Biochemist: The target is a SurA N-terminal domain-containing protein from Parenemella sanctibonifatiensis, possibly just one domain of it: MITVVRAKTTWMRLLAAVTVVLTLGLTACQTGNTVATVAGDRITEAELDELTAKVAEASGDELSLELRYSVLTSLIAGDVSEQAGNDLGISFSEAQLNSFAERMGYGPYLANPEIADLYRGLARWNVLATLSQERRELTDAVLNVNVEVNPRYGDWDPTGQMPLLPTTGSLSVPAMR

The starting minibinder is: MTILEKIEEARKLVFGNSKGLEIKEENGVYTVRIDKSSNEKHVMFFEVFFGEDFNVEVEEDENFTYVKIFKKQ

Modelled complex:
């Protein structure tokens, strides 16, 4: 069975090469600069770039500055919505967040454990944005979350036209009003 | 938690202290009436919030949306 042996060897070499590259890349990226802080918690350039690459792979999109801004906006929105919700005693189970995300069209991304938390966080933000139309204290709680964004990456204003204003492209994350 | 207790929890989440909900019960079916001049996205919230544990059906007329909540078979 000469053909079977050659096929197995080829796949094993490809897997080994990919593993080594990913390991070296992850080590180098772990020391990246700060992109933003949310309630004192850092988002690093390495974390943003790794997550952006995983989103691009899962969605079939090309890596771009526009995709990176969208992922960063979603990260900040997810973390802000968690903190604001906690401050008001509002929380949702993972099952509830999955259901919200599915209704919002994020179902395909929930199947990928590497990005599912990003989309659950985005779903939580969208739910709070909906609730804030009747509950002004939600908007105030969102505004009270301490967010610092490196100016290179944007300007955070959750009540503006967009929560994070990018230099190019458009975002699908709704503003909190 | 009873359907009625969960409806009160949902009311507080959606409206805080600003509005009551009109709730009617008939034969184990709880009907929540939502004014369409309010945000239609609140209907999606009720569907998700109750759908884990209960059946949810939505009906509409010109002015209102009716969310019917009842036990699963």
């Amino acid at each position: 069975m000469i053909t079977v042996v050659r096929a197995k060897t080829t796949w094993m070499r490809l897997l080994a090469a990919v593993t080594v590259v990913l390991t070296l890349g992850l080590t180098a990226c772990q020391t990246g600069n700060t992109v933003a802080t949310v309630a004192g918690d850092r988002i690093t350039e390495a974390e943003l770039d790794e997550l952006t690459a995983k989103v691009a792979e899962a969605s079939g999109d090309e890596l771009s500055l526009e995709l990176r801004y969208s992922v960063l906006t979603s990260l900040i929105a997810g973390d802000v919505s968690e903190q604001a919700g906690n401050d008001l005693g509002i929380s949702f189970s993972e099952a509830q967040l999955n259901s919200f995300a599915e209704r919002m069209g994020y179902g395909p991304y929930l199947a990928n454990p590497e990005i599912a938390d990003l989309y659950r966080g985005l779903a939580r933000w969208n739910v709070l944005a909906t609730l804030s139309q009747e509950r002004r204290e939600l908007t105030d709680a969102v505004l009270n979350v301490n967010v610092e964004v490196n100016p290179r990456y944007g300007d955070w204003d959750p009540t503006g036209q967009m929560p994070l204003l990018p230099t190019t492209g458009s975002l699908s994350v709704p503003a909190m009003r | 938690m009873t359907i009625l207790e969960k409806i009160e929890e949902a009311r507080k989440l959606v409206f805080g202290n600003s509005k009551g909900l009109e709730i009617k019960e008939e034969n184990g079916v709880y009907t929540v009436r939502i004014d369409k001049s309010s945000n239609e996205k609140h209907v999606m919230f009720f569907e998700v919030f109750f759908g884990e544990d209960f059946n949810v059906e939505v009906e509409e007329d010109e002015n209102f949306t009716y969310v019917k909540i009842f036990k699963k078979q």

Structural biologist: Every structure and every change in binding we discuss comes from a computed prediction, not a measurement.

Biochemist: H42, on the binder's second helix, rests against the target's E134. What does H42F do?

Structural biologist: Predicted affinity is essentially unchanged. The new ring touches target T130 as well as E134, while binder F45 loses target V127, so the changes may cancel.

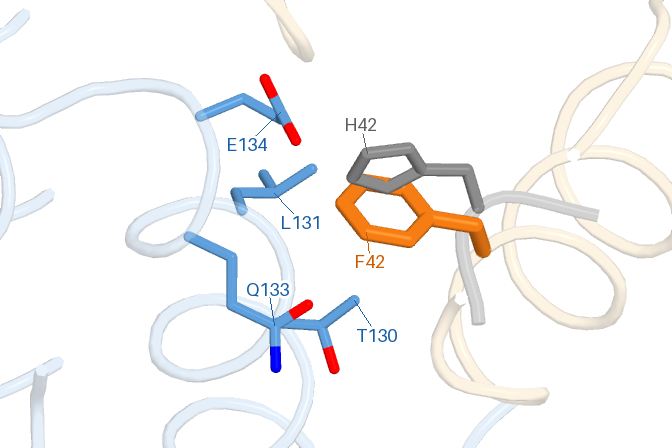
H42F near T130, L131, Q133 and E134, with the old side chain gray, the new one orange and target residues blue. Each close-up shows one of several predicted models, with close polar atoms joined by dashes; only those that persist from model to model count as bonds in the text.

Biochemist: Next door, K41 lies against target T130. And K41Y?

Structural biologist: Predicted binding holds steady. Tyrosine keeps T130 and reaches target M104, and binder N39 also meets T130, but F45 again leaves V127. The starting design remains the parent.

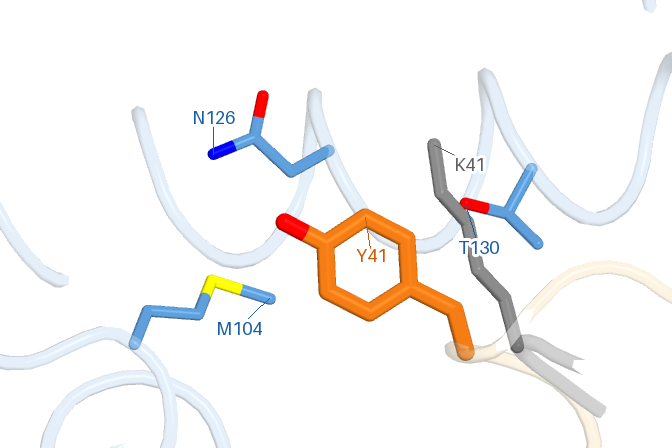
K41Y with target M104, N126 and T130.

Biochemist: V14, in the first helix, contacts target L131. Loop residue S38 grazes E134, and E52 in the second helix skims S93, A95 and Q96. What about V14Y/S38E/E52F?

Structural biologist: A large predicted loss, with no reliable placement of the binder. Tyrosine might crowd L131, or glutamate repel E134, but the substitutions cannot be separated.

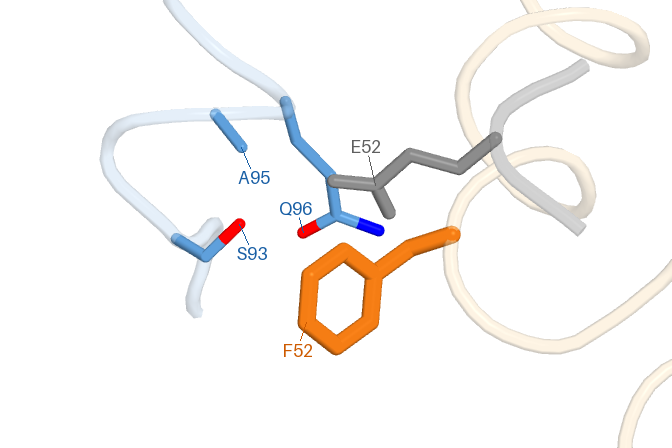
E52F with target S93, A95 and Q96.

Biochemist: F45 nestles among target F92, F100, V127 and L131, and E47 forms a salt bridge with R103. How does F45Y/E47K/E52D fare?

Structural biologist: It is predicted to weaken binding, and the pose becomes uncertain. A hydroxyl in that hydrophobic patch could be costly, as could lysine beside arginine, though neither is isolated.

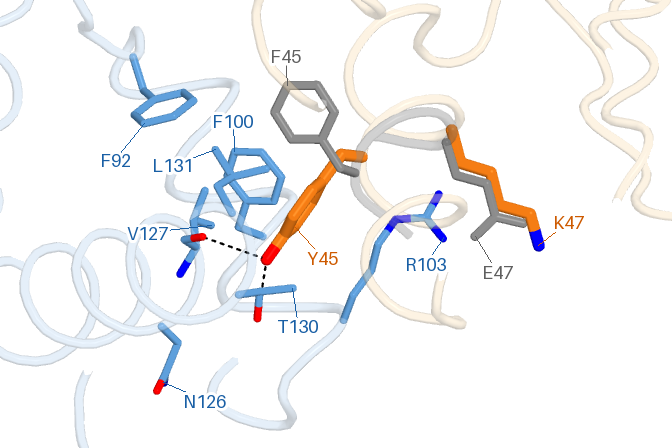
F45Y/E47K with target F92, F100, R103, V127 and L131 among the residues drawn.

Biochemist: M44, also in the second helix, leans on target F100 and R103. What happens with M44K?

Structural biologist: Predicted affinity is far lower, and no dependable pose emerges. Methionine suits an aromatic ring and arginine's aliphatic stem; lysine probably brings an unwelcome positive charge to both.

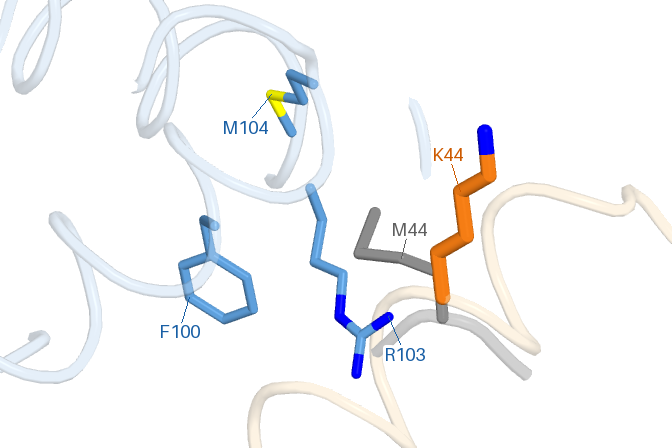
M44K with target F100, R103 and M104.

Biochemist: I3 and A10, in the first helix, have no consistent target contact, and S38 only brushes E134. What of I3L/A10V/S38L?

Structural biologist: A predicted gain, and this variant becomes the parent. L3 and V10 make no lasting contact, and L38 hardly reaches E134. Binder F49 now meets target F92 in place of F45, and K12 loses its backbone hydrogen bond to R135. The helices may settle differently, but the contacts don't explain the gain.

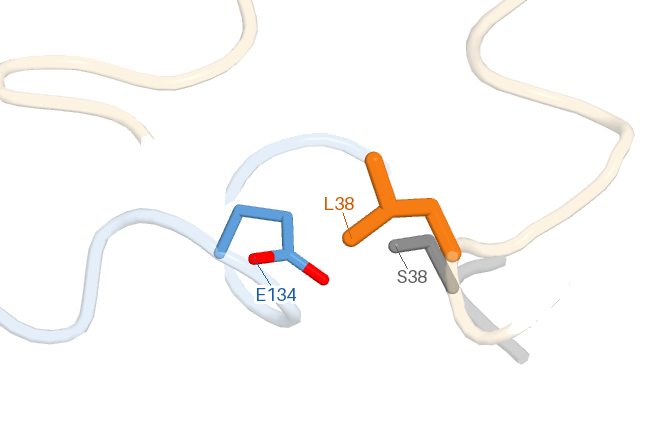
S38L with target E134.

Biochemist: In this parent, first-helix F15 just skims target E134. And F15I?

Structural biologist: Predicted affinity is lower. Isoleucine touches E134 just as lightly, but binder L13 loses its backbone hydrogen bond to target R135. Perhaps the ring helps position this stretch of helix.

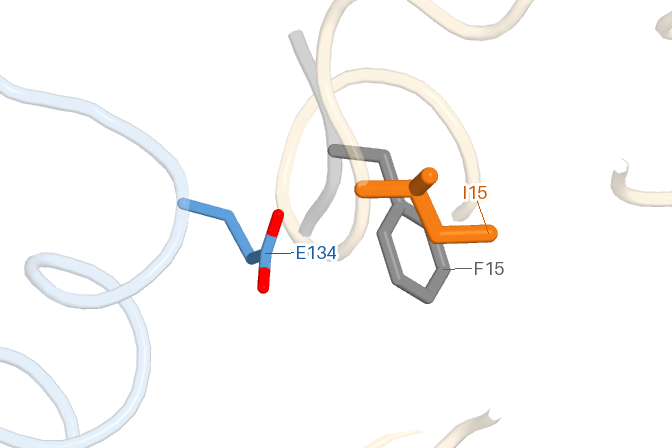
F15I with target E134.

Biochemist: K41 touches target T130, H42 hydrogen-bonds to its backbone and rests on E134, and E47 pairs with R103. What does K41Q/H42Q/E47Q give?

Structural biologist: A predicted loss. Q41 keeps T130, Q42 only grazes T130 and E134, and Q47 stays against R103 with a hydrogen bond replacing the salt bridge. Binder K36 pairs with E134 and F49 reaches F100, apparently too little to offset looser packing at 42 or the missing charge at 47.

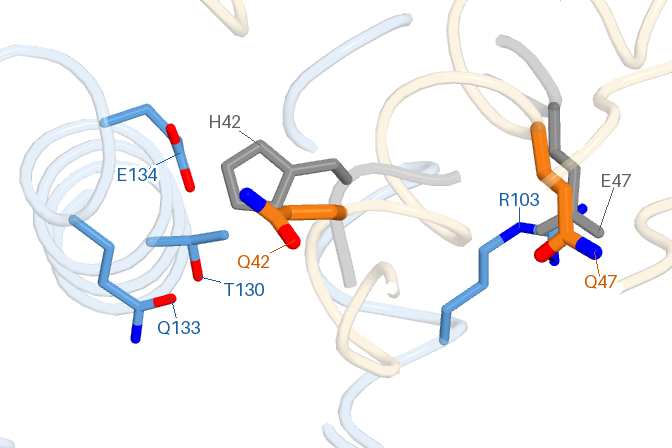
H42Q/E47Q with target R103, T130, Q133 and E134.

Biochemist: F45 now sits among target F100, V127, T130 and L131. What about F45A?

Structural biologist: That is predicted to weaken binding sharply, leaving no trustworthy pose. A methyl group presumably cannot fill the space, which marks the ring as a likely hydrophobic anchor.

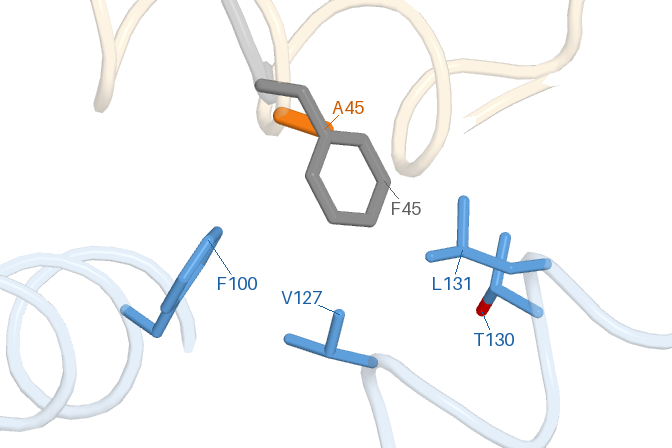
F45A with target F100, V127, T130 and L131.

Biochemist: K12 brushes target R135. L13 contacts I90 and makes a backbone hydrogen bond to R135, and second-helix F49 touches F92. How does K12R/L13Q/F49A do?

Structural biologist: Predicted affinity falls steeply, and the binder cannot be placed with confidence. Removing hydrophobic cover from both I90 and F92 is a plausible cause, though the blame can't be apportioned.

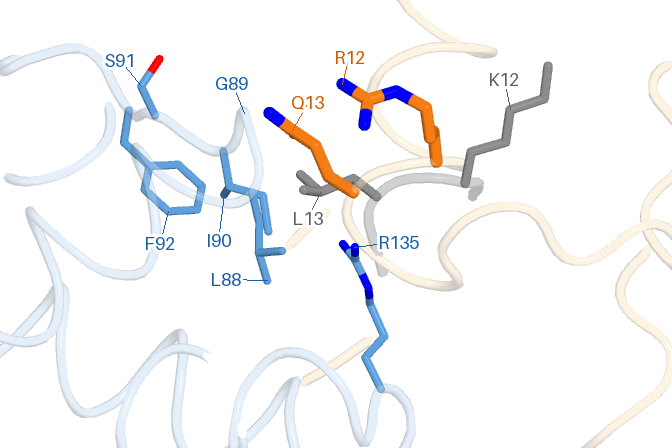
L13Q/K12R with target I90, F92, R135 and nearby residues.

Biochemist: And changing only that partner of target F92, with F49Q?

Structural biologist: The result is a predicted loss. Glutamine merely skims F92, Q96 and F100, and binder V48 loses target Q96. A polar amide seems a poor replacement for ring-against-ring packing.

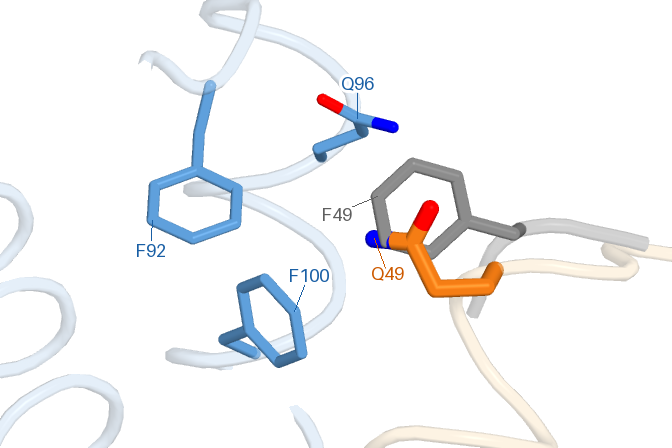
F49Q with target F92, Q96 and F100.

Biochemist: K12 and L38 lightly touch target R135 and E134, respectively, and E47 has its salt bridge to R103. What about K12L/L38M/E47R?

Structural biologist: There is no appreciable change in predicted binding, so the parent stays. L12 still grazes R135, M38 settles onto E134, and R47 lies against R103 despite their like charges. Either the salt bridge matters little or the other substitutions compensate.

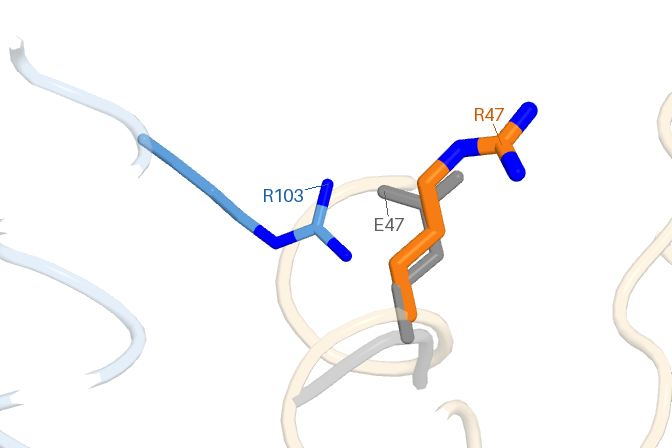
E47R with target R103.

Biochemist: V48 spans target Q96, S99, F100 and R103 from the second helix, with F45 in its hydrophobic patch and K41 on T130. And K41R/F45L/V48L?

Structural biologist: This variant is predicted to weaken binding. R41 adds a hydrogen bond to T130, but L48 retains only R103, and L45, L48 and M44 all lose F100. Binder F49 picks up F100, H42 meets Q133 and K36 pairs with E134. Even so, poorer packing around F100 may dominate.

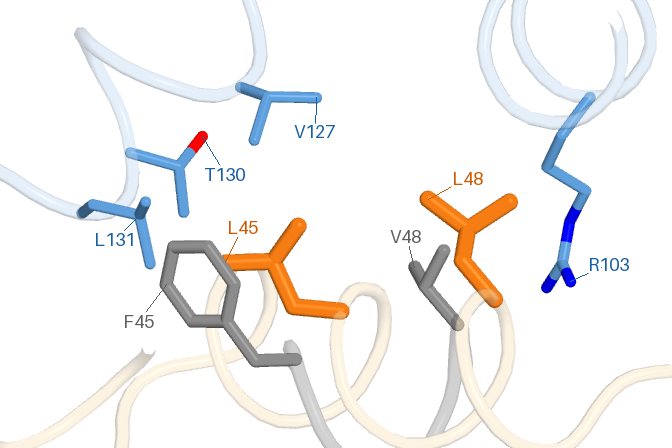
F45L/V48L with target R103, V127, T130 and L131, the old binder overlaid on the new pose.

Biochemist: What does H42F do in the current parent, where histidine bonds to the backbone of target T130 and rests on E134?

Structural biologist: Here predicted affinity is higher, and F42 is carried forward. It has no consistent target contact in this variant, so the contacts offer no explanation. The same substitution was neutral in the starting design, so its effect appears to depend on context.

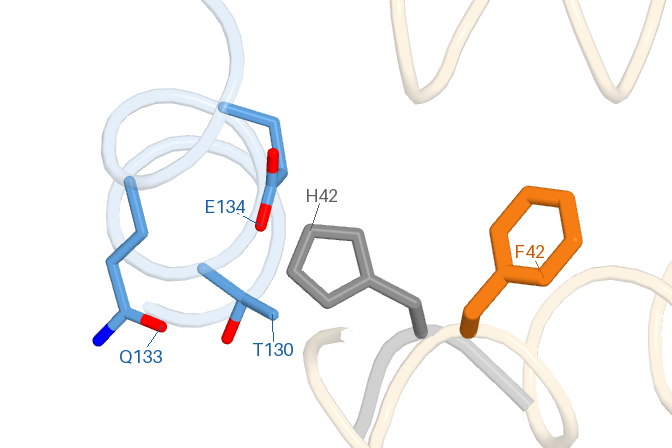
H42F with target T130, Q133 and E134.

Biochemist: Back in the first helix, V14 lies against target L131. What about V14I?

Structural biologist: It is predicted to strengthen binding, making this the parent. Isoleucine keeps L131, and binder F49 gains target F100. An extra carbon probably improves the hydrophobic fit while preserving valine's branched shape.

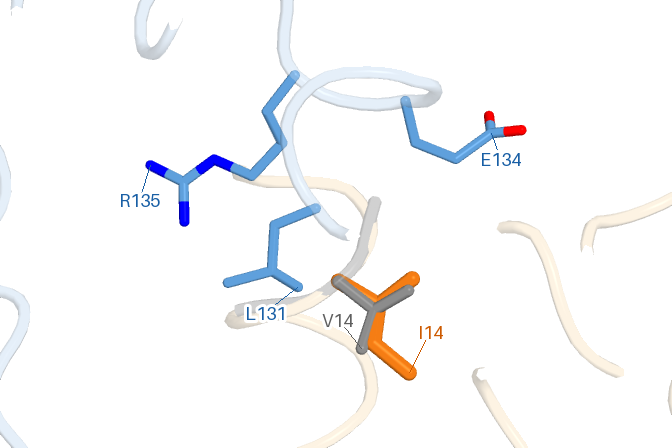
V14I with target L131, E134 and R135.

Biochemist: L13 now touches target I90 and L131 and keeps its backbone bond to R135. And L13I?

Structural biologist: Predicted affinity drops. I13 retains L131 and the bond but loses I90, while binder F45 leaves T130 and F49 leaves F100. New contacts from K12 to R135, K19 to E134 and K41 to T130 don't compensate. Leucine's branch, farther from the backbone, probably reaches I90 better.

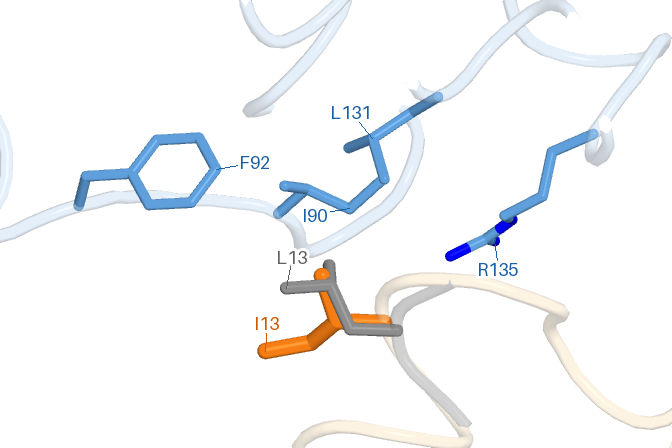
L13I with target I90, F92, L131 and R135.

Biochemist: Which design comes out best overall?

Structural biologist: The one carrying I3L/A10V/V14I/S38L/H42F, with a confidently modelled interface and a large predicted gain over the start: MTLLEKIEEVRKLIFGNSKGLEIKEENGVYTVRIDKSLNEKFVMFFEVFFGEDFNVEVEEDENFTYVKIFKKQ

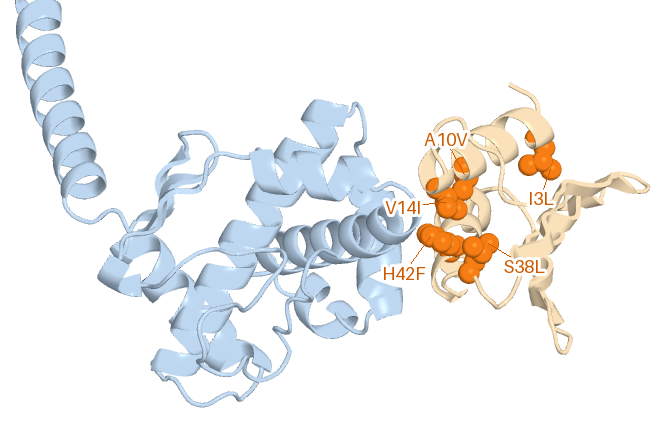
The final complex, with the target pale blue, the binder pale orange and side chains that differ from the start as orange spheres.

Biochemist: So what does this target want from a binder?

Structural biologist: The predictions favor hydrophobic side chains fitted to its nonpolar surface. On the binder's second helix, that means phenylalanine at 45 against target F100, V127, T130 and L131, methionine at 44 against F100, R103 and M104, and phenylalanine at 49 against F92, Q96 and F100. Compact V48 also covers F100, though it was never changed alone. F42 is favored in the later background, and in the final model it contacts T130, L131 and E134.

On the first helix, they favor leucine at 13 for target I90 and the backbone bond to R135, isoleucine at 14 for L131, and phenylalanine at 15 beside E134. Binder N39 hydrogen-bonds to Q133 and E47 pairs with R103, but neither is shown to be essential.

They argue against a positive charge at 44, a tiny side chain at 45, a polar amide at 49, and isoleucine at 13 or 15. Extra polar contacts at the rim do not appear to repay lost hydrophobic packing.